Biochemist: The target is a YCII-related domain-containing protein from Actinomycetes.

Target sequence: MRFLLMHRLDESASEAWNPSPEFVARMGGLVEDWINRGILITAEGVHPSAKGARVRKEHGAAVSATDGPFTEAKEVIGGFVLINAADRAEAVAHAAQYADLFDAVEVEVRQVVEFEDLPA

Starting nanobody: QVQLVESGGGLVQPGGSLRLSCAASGFRFRLYSMNWVRQPPGKGLEWVSAIFFMWGPTYYADSVEGRFTIIRDNDKKMVYLQMTSLKTEDTAVYYCARVPGILTEETVSGLAPEGQGTQVTVSS

This is the structural model for those sequences.
Amino acid sequence: MRFLLMHRLDESASEAWNPSPEFVARMGGLVEDWINRGILITAEGVHPSAKGARVRKEHGAAVSATDGPFTEAKEVIGGFVLINAADRAEAVAHAAQYADLFDAVEVEVRQVVEFEDLPA
Amino acid sequence: QVQLVESGGGLVQPGGSLRLSCAASGFRFRLYSMNWVRQPPGKGLEWVSAIFFMWGPTYYADSVEGRFTIIRDNDKKMVYLQMTSLKTEDTAVYYCARVPGILTEETVSGLAPEGQGTQVTVSS
Repeated sequence: MRFLLMHRLDESASEAWNPSPEFVARMGGLVEDWINRGILITAEGVHPSAKGARVRKEHGAAVSATDGPFTEAKEVIGGFVLINAADRAEAVAHAAQYADLFDAVEVEVRQVVEFEDLPA
Repeated sequence: QVQLVESGGGLVQPGGSLRLSCAASGFRFRLYSMNWVRQPPGKGLEWVSAIFFMWGPTYYADSVEGRFTIIRDNDKKMVYLQMTSLKTEDTAVYYCARVPGILTEETVSGLAPEGQGTQVTVSS
């Protein structure tokens, strides 16, 4: 099974997008371990919300777009990791290991839909 | 197989500029932090610079900060080192290196460079 690990960060934290050398070393070690064990499919970081936008379509309305920063949000998407795991419990254990690299983070763990999961 | 091919070295006068290139292949480049290290004549390896794969923050040895810039291009699988205000003490063979994180002055001594390096010579 594949799982999406989407992490959210508080942009107001002084080290949010400026990680310490220690964080970089720990993240790099985890990523290499996961590559070697076949856990990691891919990972990406994203820029702070000031470089982003939201696009909305609500029922009965035209599409709208709002530029960042997302000042009303406590936390914003910082990046994602896509992993292989046997089940949700294993995916959560991997996500906990990933989250432990951060001083503060939320990691949302979501199972990816496989072709075999779709209705005929 | 992993390949790192450094190029762009040469002879330059003090105060000059030079841009080094590193072509990477044989590994999942975008998932690795990339480093520049150098070996001055008759000395061991020194760490120069690193760029983190996530978000792209850059790190520099004190001796080069403000003068050197590391750049990566994930699409081309390239790492660059833009060097300015070159000094005679910058004379070295320069290597790019992939590591899980970044190298430090303490960890660089255990590195075995994977490429042949590129010679930078700064002299009058």

Structural biologist: All structures and outcomes here are computed predictions, untested by experiment.

Biochemist: Numbering each chain sequentially, which way does binding move with serine in place of the binder's Tyr59?

Structural biologist: Predicted binding deteriorates sharply. Tyr59 hydrogen-bonds to the backbone of target Pro19 and rests against Pro21 and Val24. Serine is probably too short for either job, and the variant has no reliable binding pose.

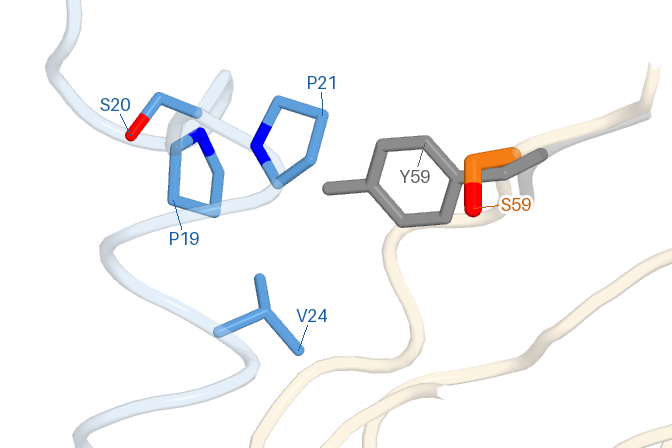
Serine (orange) in place of binder Tyr59 (gray), with target Pro19, Pro21 and Val24 (blue). Each close-up shows one of several predicted models, with close polar atoms joined by dashes; the text goes by what most predictions agree on, which may be fewer bonds.

Biochemist: What does isoleucine in place of binder Phe52 do?

Structural biologist: It greatly impairs modelled binding. Phe52 sits against a hydrophobic patch of target Pro19, Phe23, Val24 and Met27. Isoleucine is also hydrophobic, yet leaves the complex uncertain, suggesting that the ring's size or shape matters.

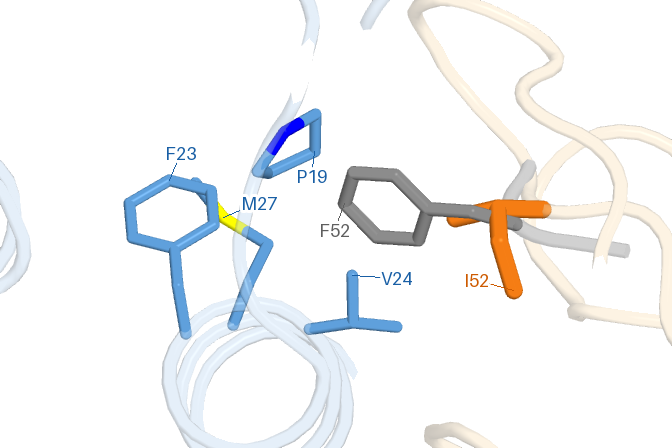
Isoleucine in place of binder Phe52, with target Pro19, Phe23, Val24 and Met27.

Biochemist: Does tryptophan in place of binder Arg28 improve affinity?

Structural biologist: No, predicted affinity drops steeply. Arg28 hydrogen-bonds to the target backbone at Leu40 and Ile41. A rigid indole probably cannot match arginine's reach, though there is no dependable pose to inspect.

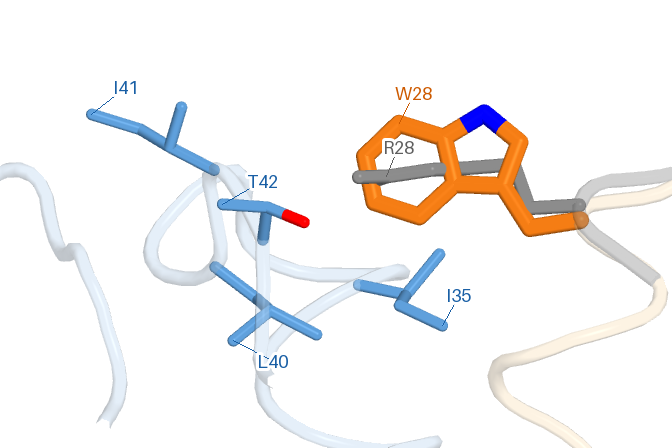
Tryptophan in place of binder Arg28, with target Leu40 and Ile41.

Biochemist: Is leucine in place of binder Trp55 a gain-of-binding edit?

Structural biologist: No, it is expected to lose binding. Trp55 nestles among target Leu9, Trp17, Pro19, Phe23, Gly45 and Val46, and hydrogen-bonds to the backbone of Val46 and Gly78. Leucine is smaller and has no side-chain donor, which may be why this variant cannot be placed confidently.

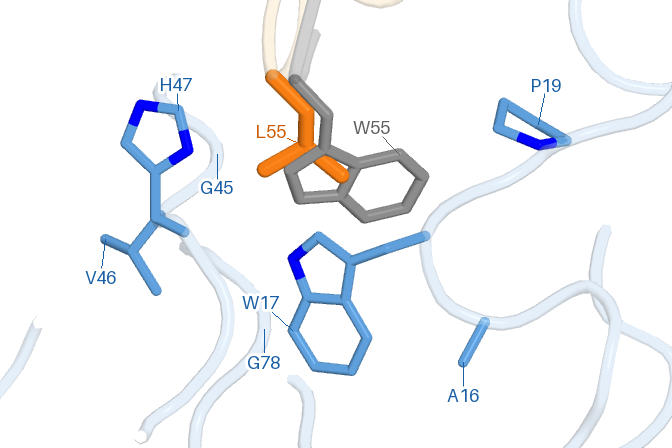
Leucine in place of binder Trp55, with target Trp17, Pro19, Val46 and Gly78.

Biochemist: Does glycine in place of binder Phe52 disrupt association?

Structural biologist: Yes, predicted association is severely disrupted, and no convincing pose emerges. Removing the side chain presumably uncovers the patch around target Phe23 and Met27, and may loosen the binder's loop.

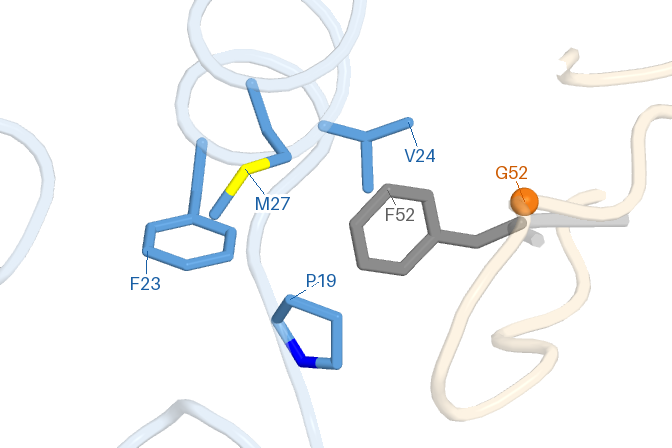
Glycine in place of binder Phe52, with target Phe23, Val24 and Met27.

Biochemist: Would tyrosine in place of binder Pro100 strengthen the grip?

Structural biologist: Yes, it strengthens predicted binding, and this variant becomes the incumbent. Proline meets Gly28 and Glu32 on a target helix; tyrosine keeps those and reaches Val31 and Ile35. That broader coverage apparently outweighs losses elsewhere: binder Arg28 gives up its bond to target Leu40, and binder Leu31 leaves target Ile35 and Ala43.

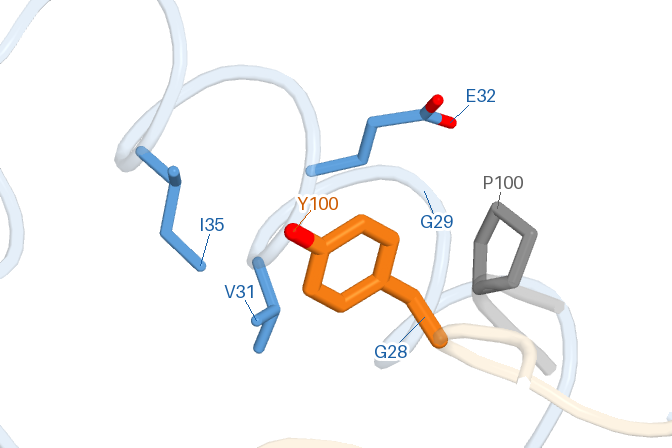
Tyrosine in place of binder Pro100, with target Gly28, Val31, Glu32 and Ile35.

Biochemist: How does binding change from that incumbent with valine in place of binder Arg28?

Structural biologist: Computed binding deteriorates greatly. Arginine still bonds to the backbone of target Ile41, whereas short, nonpolar valine makes no lasting contact. A new hydrogen bond from binder Arg30 to target Thr42 evidently does not compensate.

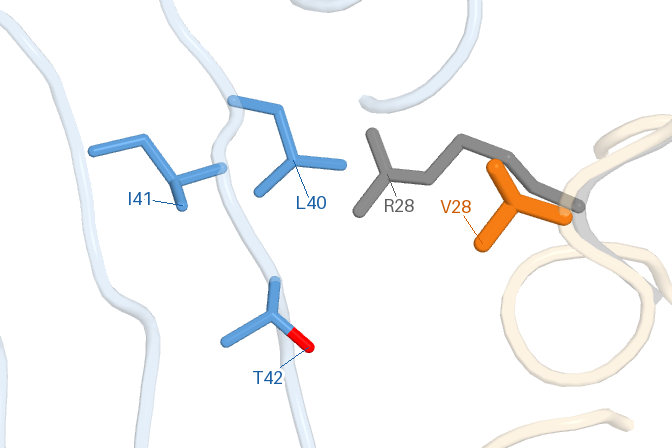
Valine in place of binder Arg28, with target Leu40, Ile41 and Thr42.

Biochemist: What is the effect of methionine in place of binder Phe52?

Structural biologist: It badly impairs predicted binding, leaving the pose unresolved. Even a flexible hydrophobic chain seems unable to replace the flat ring against target Phe23 and its neighbours.

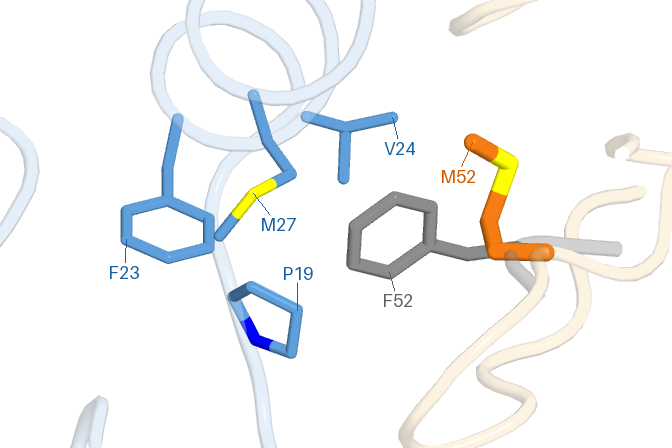
Methionine in place of binder Phe52, with target Phe23, Val24 and Met27.

Biochemist: Does affinity improve with asparagine in place of binder Ser33?

Structural biologist: Yes, predicted affinity improves, and the edit is carried forward. Serine has no consistent target contact, and asparagine only grazes target Val24, so the contacts do not really explain the gain.

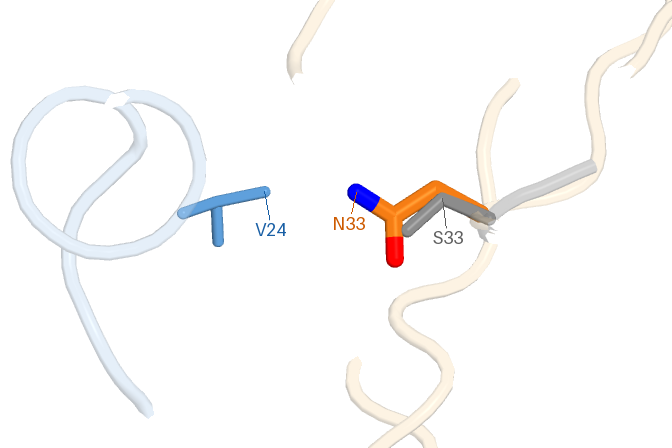
Asparagine in place of binder Ser33, with target Val24.

Biochemist: Does the variant with proline in place of binder Phe53 gain binding?

Structural biologist: No, it loses much of its modelled binding. In the incumbent, Phe53 lies against target Val31 and Ala43. Proline removes the aromatic ring and constrains the backbone, and either could account for the uncertain pose.

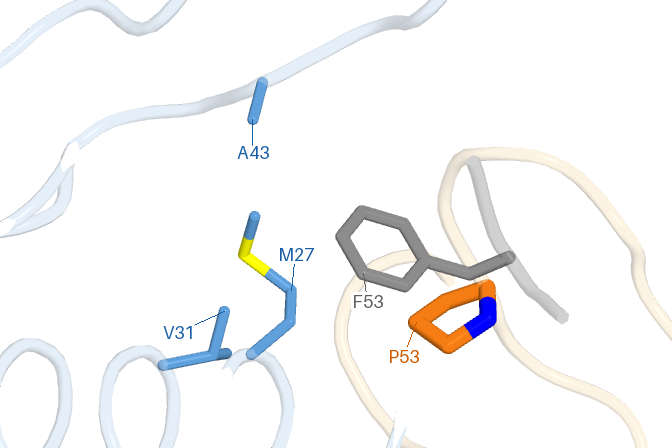
Proline in place of binder Phe53, with target Met27, Val31 and Ala43.

Biochemist: Is association disrupted by phenylalanine in place of binder Trp55?

Structural biologist: Yes, severely, in the prediction. Phenylalanine retains target Trp17, Pro19 and Gly45, but loses the incumbent's contacts with Leu9, Phe23 and Phe102 and the bond to Gly78's backbone. The site seems to need indole's breadth, its NH group, or both. Binder Met54 also trades target Met27 for Glu44.

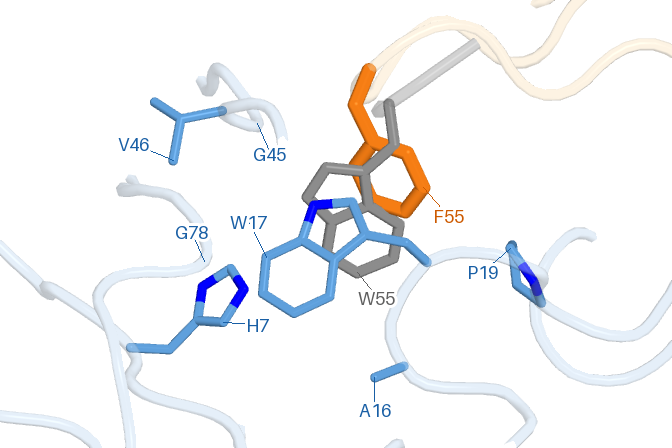
Phenylalanine in place of binder Trp55, with target Trp17, Pro19, Gly45 and Gly78.

Biochemist: Would phenylalanine in place of binder Arg28 tighten the grip?

Structural biologist: No, the predicted grip is far weaker. The ring merely brushes target Ile41 and cannot donate arginine's hydrogen bond. As with tryptophan and valine, hydrophobic surface appears a poor exchange for a long, charged donor.

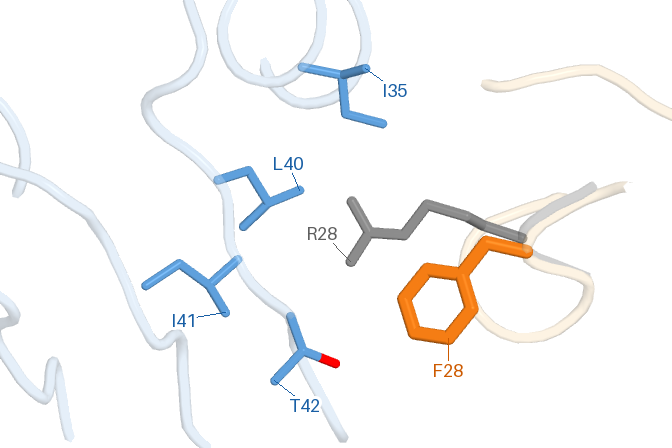
Phenylalanine in place of binder Arg28, with target Leu40 and Ile41.

Biochemist: Which way does binding go with phenylalanine in place of binder Tyr59?

Structural biologist: Modelled binding deteriorates. The ring still meets target Pro21 and Val24, but the bond to Pro19's backbone disappears. Since only the hydroxyl is removed, that bond probably contributes in its own right.

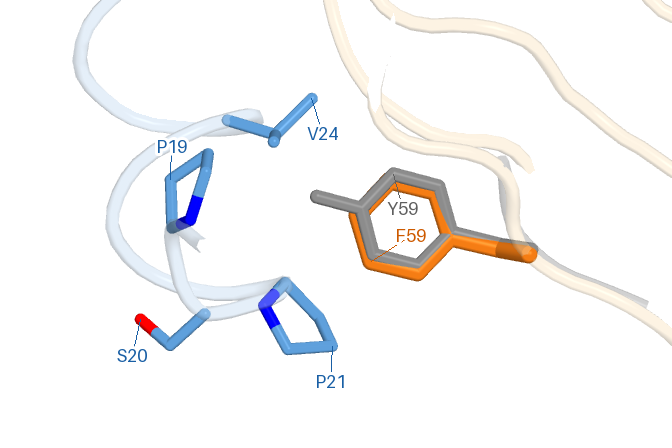
Phenylalanine in place of binder Tyr59, with target Pro19, Pro21 and Val24.

Biochemist: What does serine in place of binder Pro57 do to binding?

Structural biologist: It enhances predicted binding and joins the incumbent. Proline rests on target Pro19, while serine just skims Trp17, Asn18 and Pro19. Such light contacts do not explain the improvement, though freeing the binder's backbone might help.

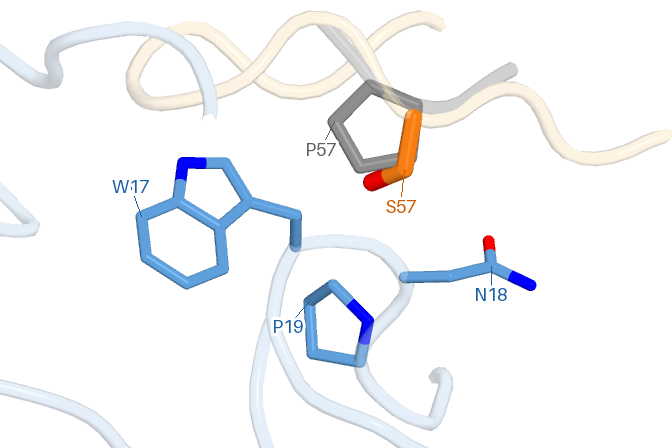
Serine in place of binder Pro57, with target Trp17, Asn18 and Pro19.

Biochemist: Does restoring proline in place of binder Tyr100 improve affinity?

Structural biologist: No, computed affinity drops. Proline touches target Gly28 and Gly29, giving up Val31, Glu32 and Ile35, and binder Ile102 loses target Ala25. Binder Leu31 and Tyr32 pick up target Ile35, and Tyr32 also meets target Glu32, but this apparently cannot replace Tyr100's coverage of the helix.

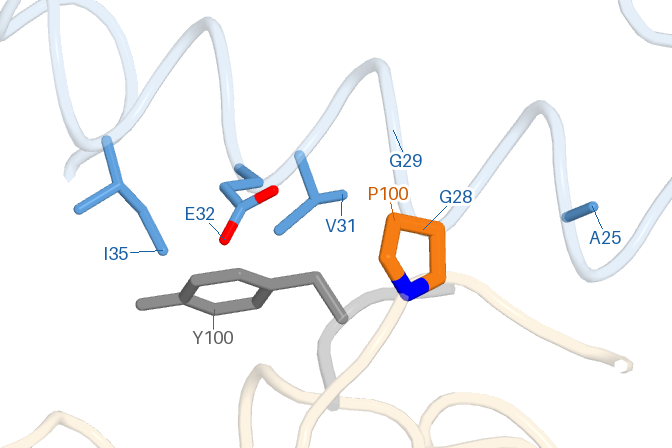
Proline in place of binder Tyr100, with target Gly28, Gly29, Val31, Glu32 and Ile35.

Biochemist: Should tyrosine in place of binder Phe53 count as a gain in binding?

Structural biologist: No, it is predicted to lose binding. The ring keeps target Val31 but loses Ala43, suggesting that an added hydroxyl fits this nonpolar spot poorly.

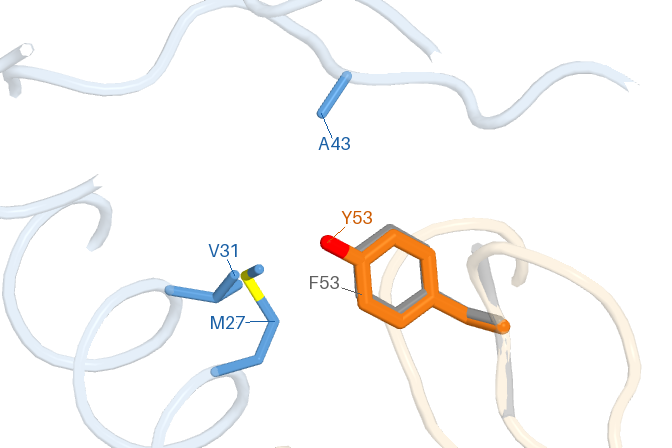
Tyrosine in place of binder Phe53, with target Met27, Val31 and Ala43.

Biochemist: With Ser57 now in the binder, does phenylalanine in place of Trp55 disrupt association?

Structural biologist: Yes, modelled association is disrupted. The smaller ring again loses target Leu9, Phe23, Phe102 and the Gly78 bond. A new backbone-to-backbone hydrogen bond between binder Met54 and target Gly45 seems insufficient to offset that.

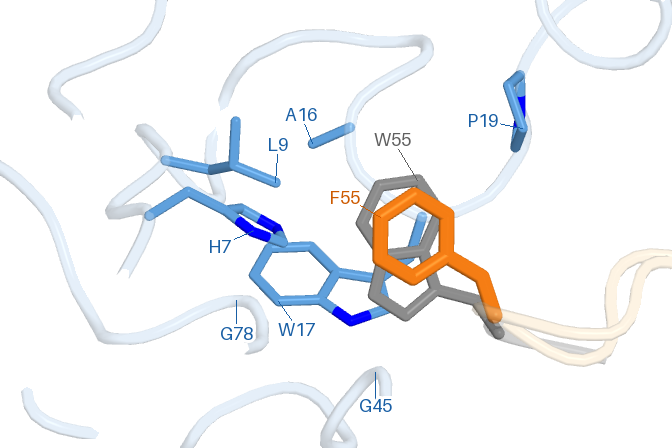
Phenylalanine in place of binder Trp55, with target Leu9, Trp17, Gly45 and Gly78.

Biochemist: Would tyrosine in place of binder Ser57 strengthen the grip?

Structural biologist: No, it greatly weakens the predicted grip. Where serine made only glancing contact, tyrosine hydrogen-bonds to target Asn18 and presses against Asn18 and Pro19. These added contacts do not explain the loss, though the bulk may be hard to accommodate.

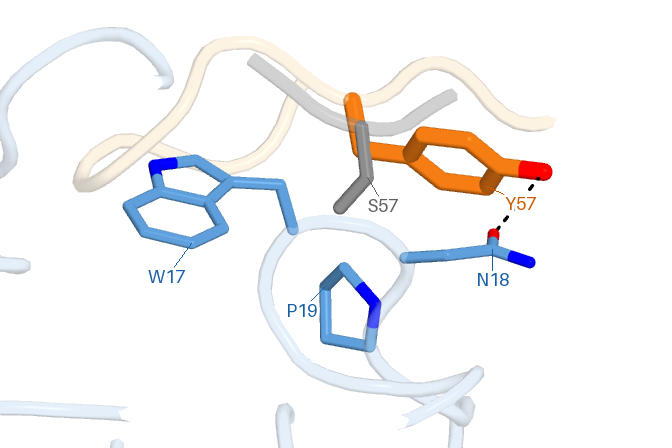
Tyrosine in place of binder Ser57, with target Trp17, Asn18 and Pro19.

Biochemist: Which design comes out best overall?

Structural biologist: The one with asparagine in place of Ser33, serine in place of Pro57 and tyrosine in place of Pro100. It is predicted to bind far better than the starting nanobody, with a confidently modelled interface.

Its sequence: QVQLVESGGGLVQPGGSLRLSCAASGFRFRLYNMNWVRQPPGKGLEWVSAIFFMWGSTYYADSVEGRFTIIRDNDKKMVYLQMTSLKTEDTAVYYCARVYGILTEETVSGLAPEGQGTQVTVSS

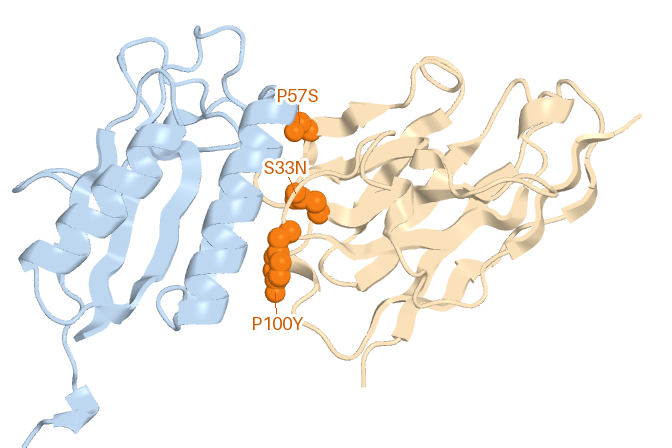
The final complex, with the target pale blue, the binder pale orange, and binder Asn33, Ser57 and Tyr100 as orange spheres.

Biochemist: What does this target want from a binder?

Structural biologist: The predictions favor aromatic side chains on its hydrophobic surfaces: binder Phe52 against target Phe23 and Met27, binder Phe53 against target Val31 and Ala43, binder Trp55 beside target Trp17, and binder Tyr100 along the target helix from Gly28 to Ile35.

They also favor hydrogen bonds to the target's backbone, from binder Arg28, Trp55 and Tyr59 to target Ile41, Gly78 and Pro19, respectively. Binder Arg30 forms a salt bridge with target Glu44, though no variant tests it. Modest polar residues suit binder positions 33 and 57, for unclear reasons.

In the binder, the predictions argue against shrinking the interface aromatics, making position 28 hydrophobic, adding a hydroxyl at 53, removing the one at 59, or putting a bulky tyrosine at 57.